User: What surface does this nanobody cover on its target, the zebrafish 8-oxo-dGDP phosphatase NUDT18?

Target: MDSQSSILEENLEKILRGEGLEFDSVAEQVDPVTLRKNVCYIVGAVIFNSKEEVLMVQEAKRECYGRWYLPAGRMEECESILEALQREVREEAGIDCQPITLLLVQEQGPRWVRFIFLAEETGGSLKTTAEADDESLQAHWWDRKSPLPLRAHDILSLIDAGLKYRRNPWFPVTQPVDFPCHVVCQRLFLTFISSRADADDRLWLLMSNNNTSHHPRLPIVVSFRTYISKAVSKLIEDCMPSSYISVHIRGILGVQHNGRIPGKTDGICFNTLVLLENTEEGAEIGSPPSLETDCYRWQEVTNQGLKAKIIERIKDGSVLPFQSL

Starting nanobody: QVQLQESGGGLVQAGGSLRLSCTTSGFTFSYYAFSWFRQAPGEEREFVGAISGSGGYTDYADSVKGRFTISRDNAKNTFYLQMNSLKTEDTAVYYCAKDIFGYTYGLTDSYFDYWGQGTQVTVSS

Reply: It covers strand residues H248, R250 and E277, a helix carrying K315 and D316, and a patch around W170, P321 and F322. Numbering is sequential along each chain, not by an antibody scheme. All structures are computed, and every change in binding is a prediction about the modelled interface, not a measurement. Each design modifies the parent, the best one so far.

User: In the binder's CDR3, T104 rests on target W170 and Y111 on target P321. What does T104S/Y111F do?

Reply: Predicted binding is about the same, so the parent stays. F111 keeps P321 and adds target L104, while S104 only grazes W170. The tyrosine hydroxyl seems dispensable here.

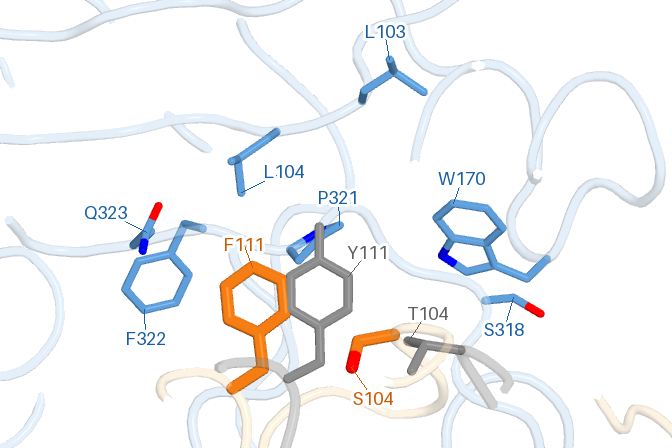
T104S/Y111F near target W170 and P321, with old side chains gray, new ones orange and target residues blue. Dashes in these pictures mark polar contacts in a single prediction; the description keeps to bonds found in a majority of the models.

User: And T104S/Y111W, at those same two contacts?

Reply: This design is predicted to bind more weakly. W111 meets target L104 and P321, and S104 has no lasting partner. Only position 111 differs from the previous design, so the larger indole probably fits less well.

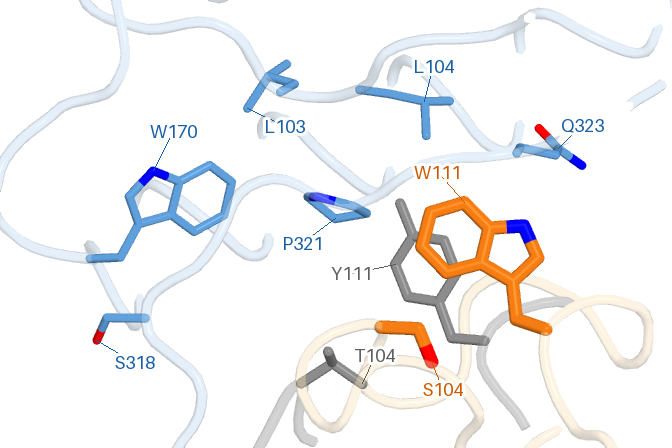
T104S/Y111W beside target L104, W170 and P321.

User: Binder G106 just brushes target K164. What if it changes along with T104, as T104S/G106D?

Reply: The design is far less likely to bind, by the model, and has no reliable pose to read contacts from. Since T104S is tolerated alongside Y111F, suspicion falls on the aspartate; the loop may need glycine's small size or flexibility.

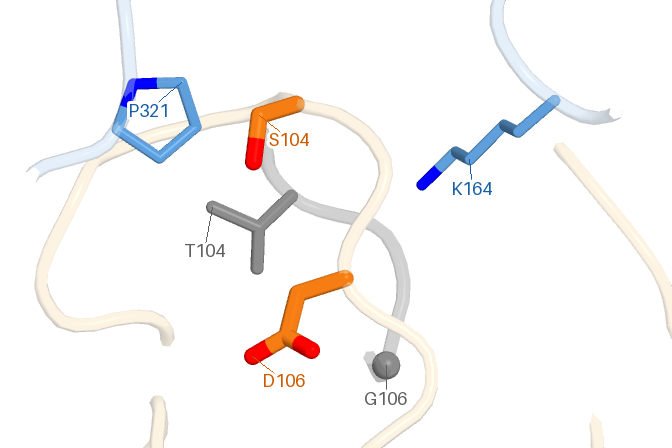
T104S/G106D near target K164 and P321, with the old binder laid onto the new pose.

User: Binder T28 hydrogen-bonds to target E277, G56 has no regular partner, and Y57 lies against target D316. How does T28K/G56R/Y57R fare?

Reply: It is predicted to bind more tightly and becomes the parent. K28 rests on E277, R56 forms salt bridges with target E312 and D316, and R57 hydrogen-bonds to target S318 and the backbones of N168 and D316. Positive charge plausibly suits this acidic helix, though no single replacement can take the credit.

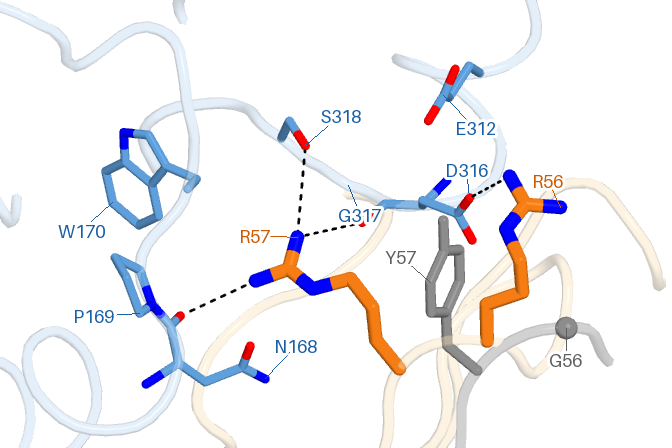
G56R/Y57R among target N168, E312, D316 and S318.

User: K28 and R57 now hold those contacts, and binder T104 grazes target P321. What about K28T/R57Y/T104S?

Reply: That is expected to hurt. T28 regains its bonds to target E277, but Y57 merely leans on target D316, and binder D59 loses a salt bridge to target R167. R56 is still present, which suggests that at least one of the three replaced residues also contributes.

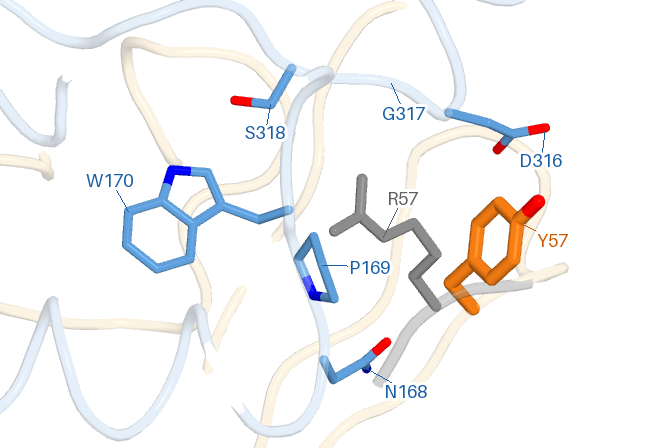
R57Y near target N168, D316 and S318.

User: In CDR1, Y31 sits among target I193, I311, I314 and K315, hydrogen-bonding to D201 and, through its own backbone, R250. What does Y31W do?

Reply: The design is predicted to bind much more weakly. W31 keeps I193, K315 and R250 and reaches target L275, but loses I311, I314 and D201. Neighboring binder Y32 also loses packing. The site apparently suits tyrosine's single ring and hydroxyl better than a bulky indole.

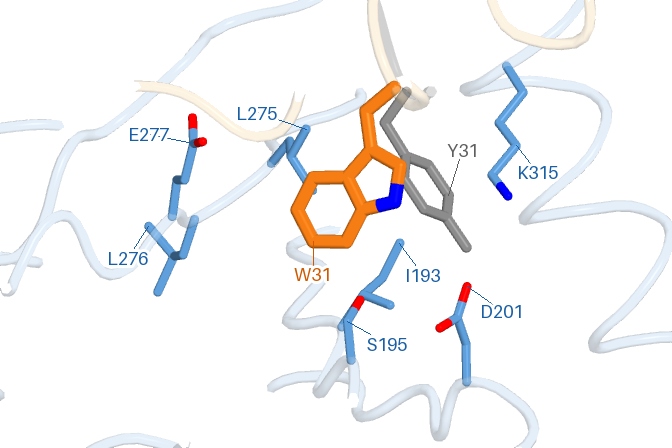
Y31W among target I193, D201, L275 and K315.

User: In CDR3, F101 lies against target R250, P321 and F322. How about F101W?

Reply: On this parent it is expected to hurt. W101 keeps those partners and adds target G251, but binder S52 and S54 lose hydrogen bonds to target D316. The larger ring may shift the binder in this setting.

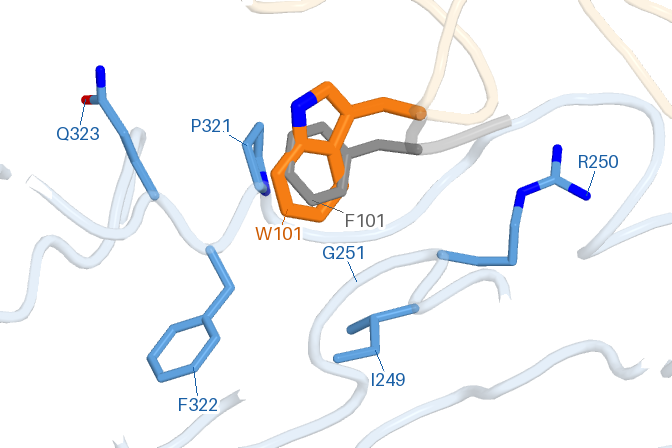
F101W against target R250, G251, P321 and F322.

User: Binder F34 makes no lasting target contact. Does F34M matter?

Reply: By the model, binding is about as likely as before, and the parent stays. M34 also stays clear of the target, and gains and losses elsewhere seem to cancel.

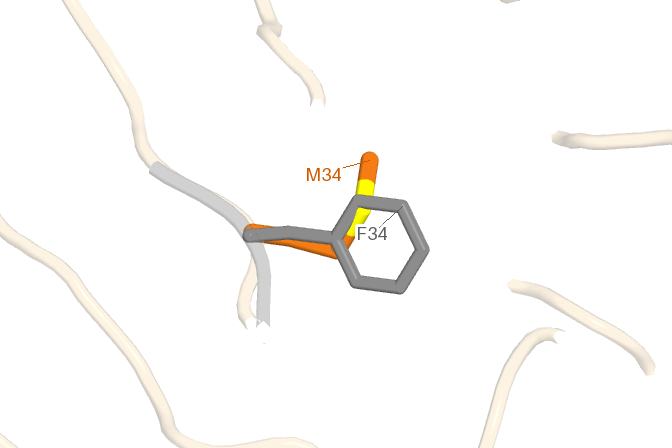
F34M, with no target residue close enough to draw.

User: Binder D59 pairs with target R167, and K98 skims target H248. What comes of D59Y/K98R?

Reply: Little change in binding is predicted, so neither is kept. R98 gains a salt bridge to target E277, while Y59 trades its own for packing on target K164 and R167. One effect may offset the other.

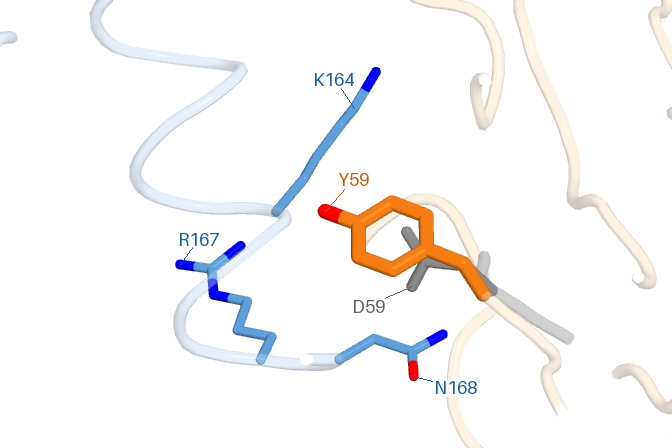
D59Y beside target K164, R167 and N168.

User: What about K98R/F101W, changing that lysine and the ring on target R250, P321 and F322?

Reply: Together they are expected to help, and this becomes the parent. R98 again bridges to target E277, while W101 settles on target I249 and F322. Since F101W alone is unfavorable, the arginine's charge pair is the likelier cause.

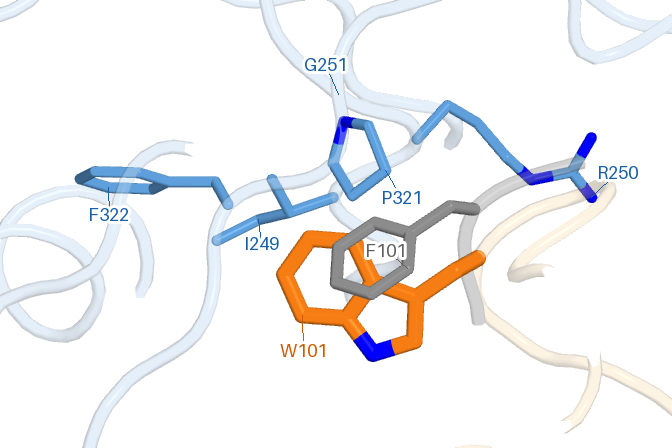
F101W near target I249, R250 and F322.

User: Binder D59 now pairs with target K164 and R167, W101 touches I249 and F322, and S110 has no steady partner. What does D59Y/W101F/S110E give?

Reply: Slightly weaker predicted binding. E110 hydrogen-bonds to target Q323, but F101 keeps only F322 and Y59 just rests on K164. Removing an acid from beside two basic residues may be the cost.

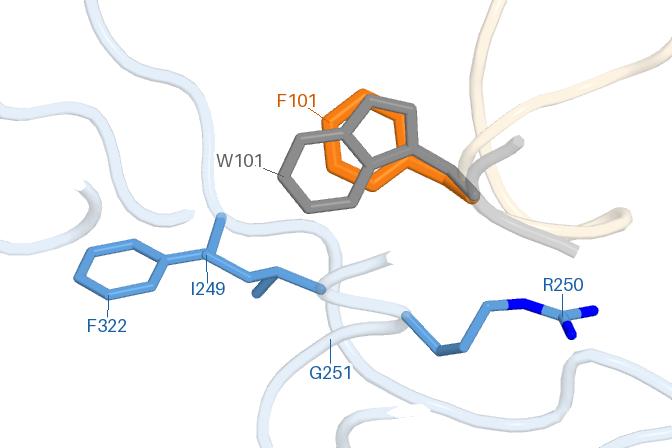
W101F beside target I249 and F322.

User: Binder A33 is off the target, framework K65 is near target R167, R56 bridges to E312 and D316, and Y105 touches target K164, W170 and P321. How does A33S/R56K/K65E/Y105W do?

Reply: It is predicted to bind about equally well and is not kept. S33 grazes target K315, K56 loses the salt bridges, and W105 loses P321 and a backbone bond to K164. E65 removes a close pair of positive charges, which may compensate.

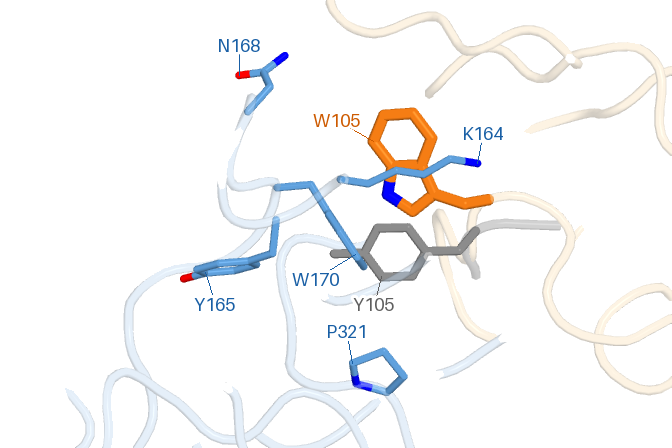
Y105W near target K164, W170 and P321.

User: And W101F alone, where the indole meets target I249 and F322?

Reply: It is expected to make little difference, so W101 stays. F101 only lightly touches target I249, R250 and F322. That points to binder R98 as the main source of the K98R/F101W gain.

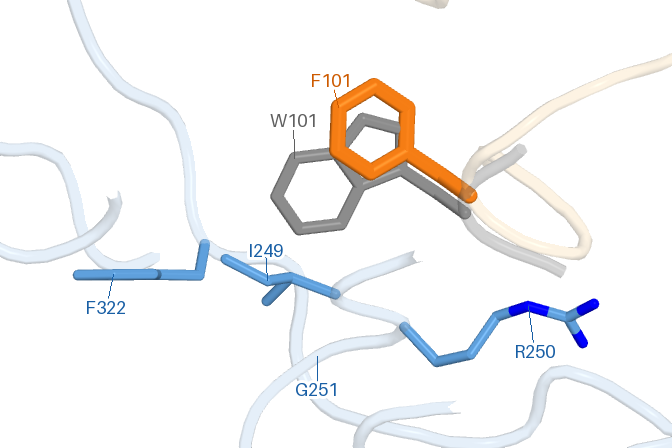
W101F near target I249, R250 and F322.

User: Neither A33 nor S110 of the binder holds the target. What about A33S/S110E?

Reply: Predicted binding holds level, and the parent is unchanged. S33 has no steady partner and E110 only brushes target S324, so both seem peripheral here.

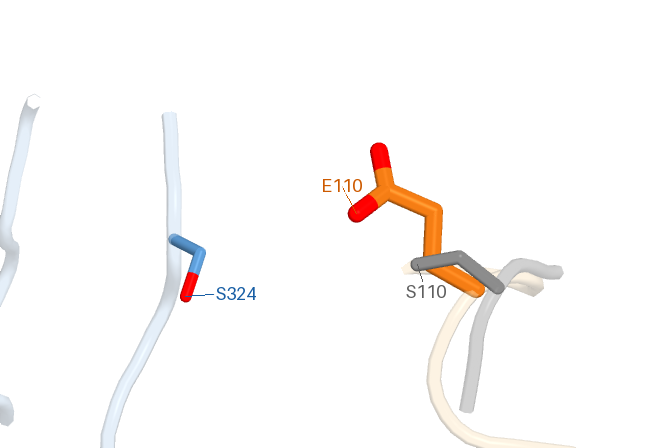
S110E beside target S324.

User: What of F34M/W101F/S110E, where only W101 starts in contact, on target I249 and F322?

Reply: This design is slightly more likely to bind, by the model, and becomes the parent. F101 lies against target I249, R250 and F322, while M34 and E110 make no lasting contact. The contacts do not explain the small gain.

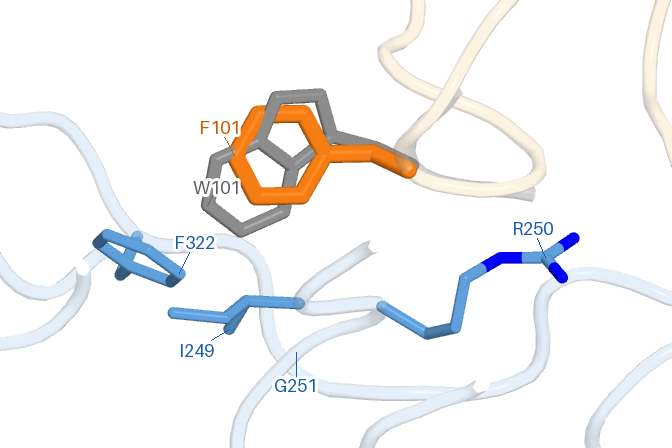
W101F with target I249, R250, G251 and F322.

User: Binder Y31 still sits among the target's isoleucines and bonds to D201, R56 bridges to E312 and D316, and I100 contacts target H248 and R250. What does Y31I/R56N/I100E do?

Reply: It is predicted to bind more weakly. I31 loses D201 and I311, N56 cannot form the salt bridges, and E100 moves its backbone bond from R250 to H248. Binder F101 also loses packing. Any of these losses could be responsible.

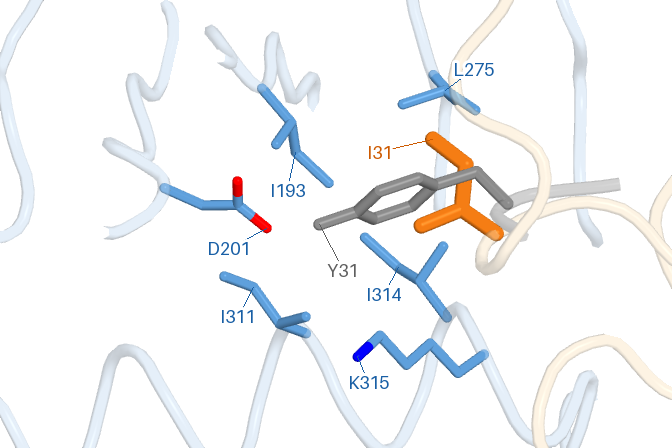
Y31I among target I193, D201, I311 and I314.

User: With binder F101 on target I249, R250 and F322, how does F101W fare in this parent?

Reply: No real change in binding is expected, so F101 stays. W101 gives up I249, reaches target L104 and P321, and hydrogen-bonds to the F322 backbone. A broader footprint need not improve the prediction.

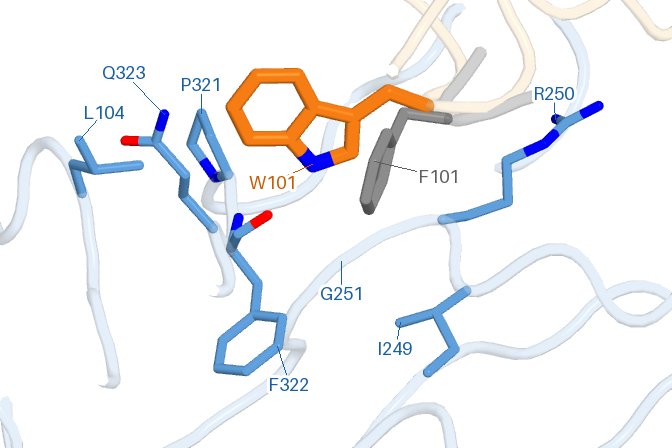
F101W against target L104, R250, P321 and F322.

User: And A33S/K65E/F101W, which changes that same ring plus two binder residues without steady contacts?

Reply: It is expected to help slightly and is carried forward. W101 lies on target L104, P321, F322 and Q323, with hydrogen bonds to R250 and the F322 backbone. S33 grazes target K315, and E65 has no partner. As F101W alone is neutral on this parent, the other replacements may act indirectly.

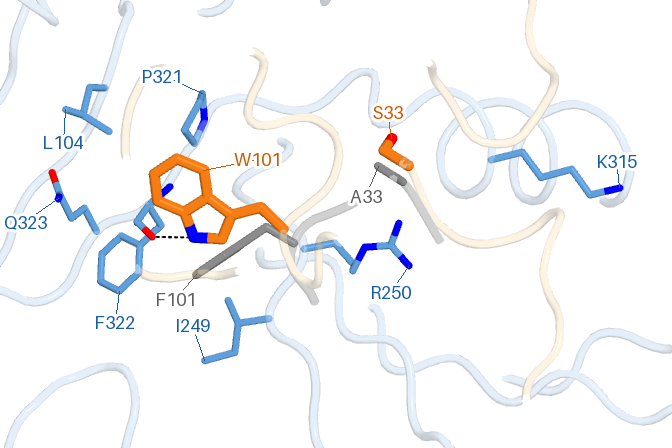
A33S/F101W near target L104, K315, F322 and Q323.

User: W101 holds that patch, while binder T104 and D109 have no regular partners. What does W101F/T104S/D109E do?

Reply: The design is predicted to bind slightly more weakly and is set aside. F101 keeps only packing on target R250 and F322, and S104 and E109 stay free. Losing the indole's contacts may contribute, although this ring swap alone is neutral in related parents.

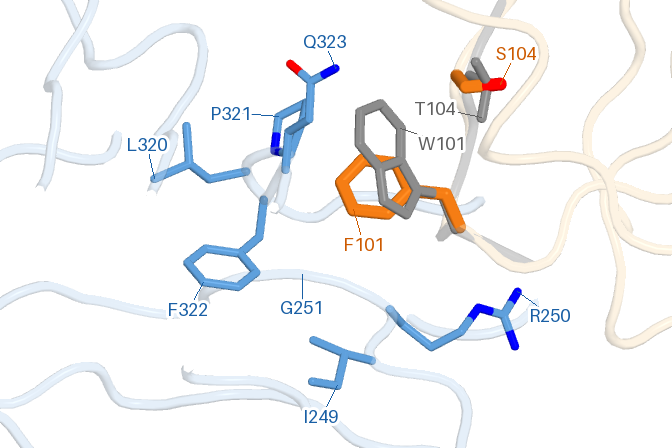
W101F/T104S near target R250, P321 and F322.

User: Which design is best overall?

Reply: The one reached with A33S/K65E/F101W. Relative to the start it carries T28K/A33S/F34M/G56R/Y57R/K65E/K98R/F101W/S110E, and it is predicted to bind far more tightly, with a confidently modelled interface.

Its sequence: QVQLQESGGGLVQAGGSLRLSCTTSGFKFSYYSMSWFRQAPGEEREFVGAISGSGRRTDYADSVEGRFTISRDNAKNTFYLQMNSLKTEDTAVYYCARDIWGYTYGLTDEYFDYWGQGTQVTVSS

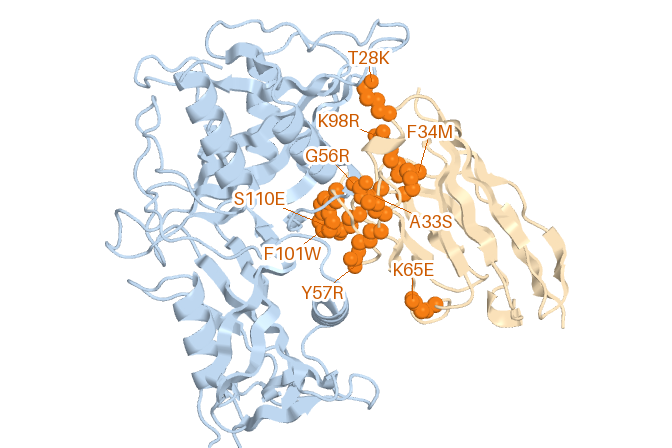
The whole final complex, target pale blue and binder pale orange, with side chains that differ from the start as orange spheres.

User: So what does this target want from a binder?

Reply: The predictions favor tyrosine at binder position 31, with its ring among target I193, I311 and I314 and a hydrogen bond to D201, next to Y32 on target H248. They favor arginines facing the acids, R56 at target E312 and D316 and R98 at target E277. Binder R57 bonds to the backbone around target N168, while S52 and S54 hold target D316.

In CDR3, an aromatic at 101 covers target F322, and whether phenylalanine or tryptophan does better depends on the rest of the binder. Binder Y103 and Y105 cover target W170.

The predictions argue against tryptophan at 31 and probably at 111. With less certainty, since those replacements come in groups, they also disfavor aspartate at 106 and giving up the CDR2 arginines for uncharged residues.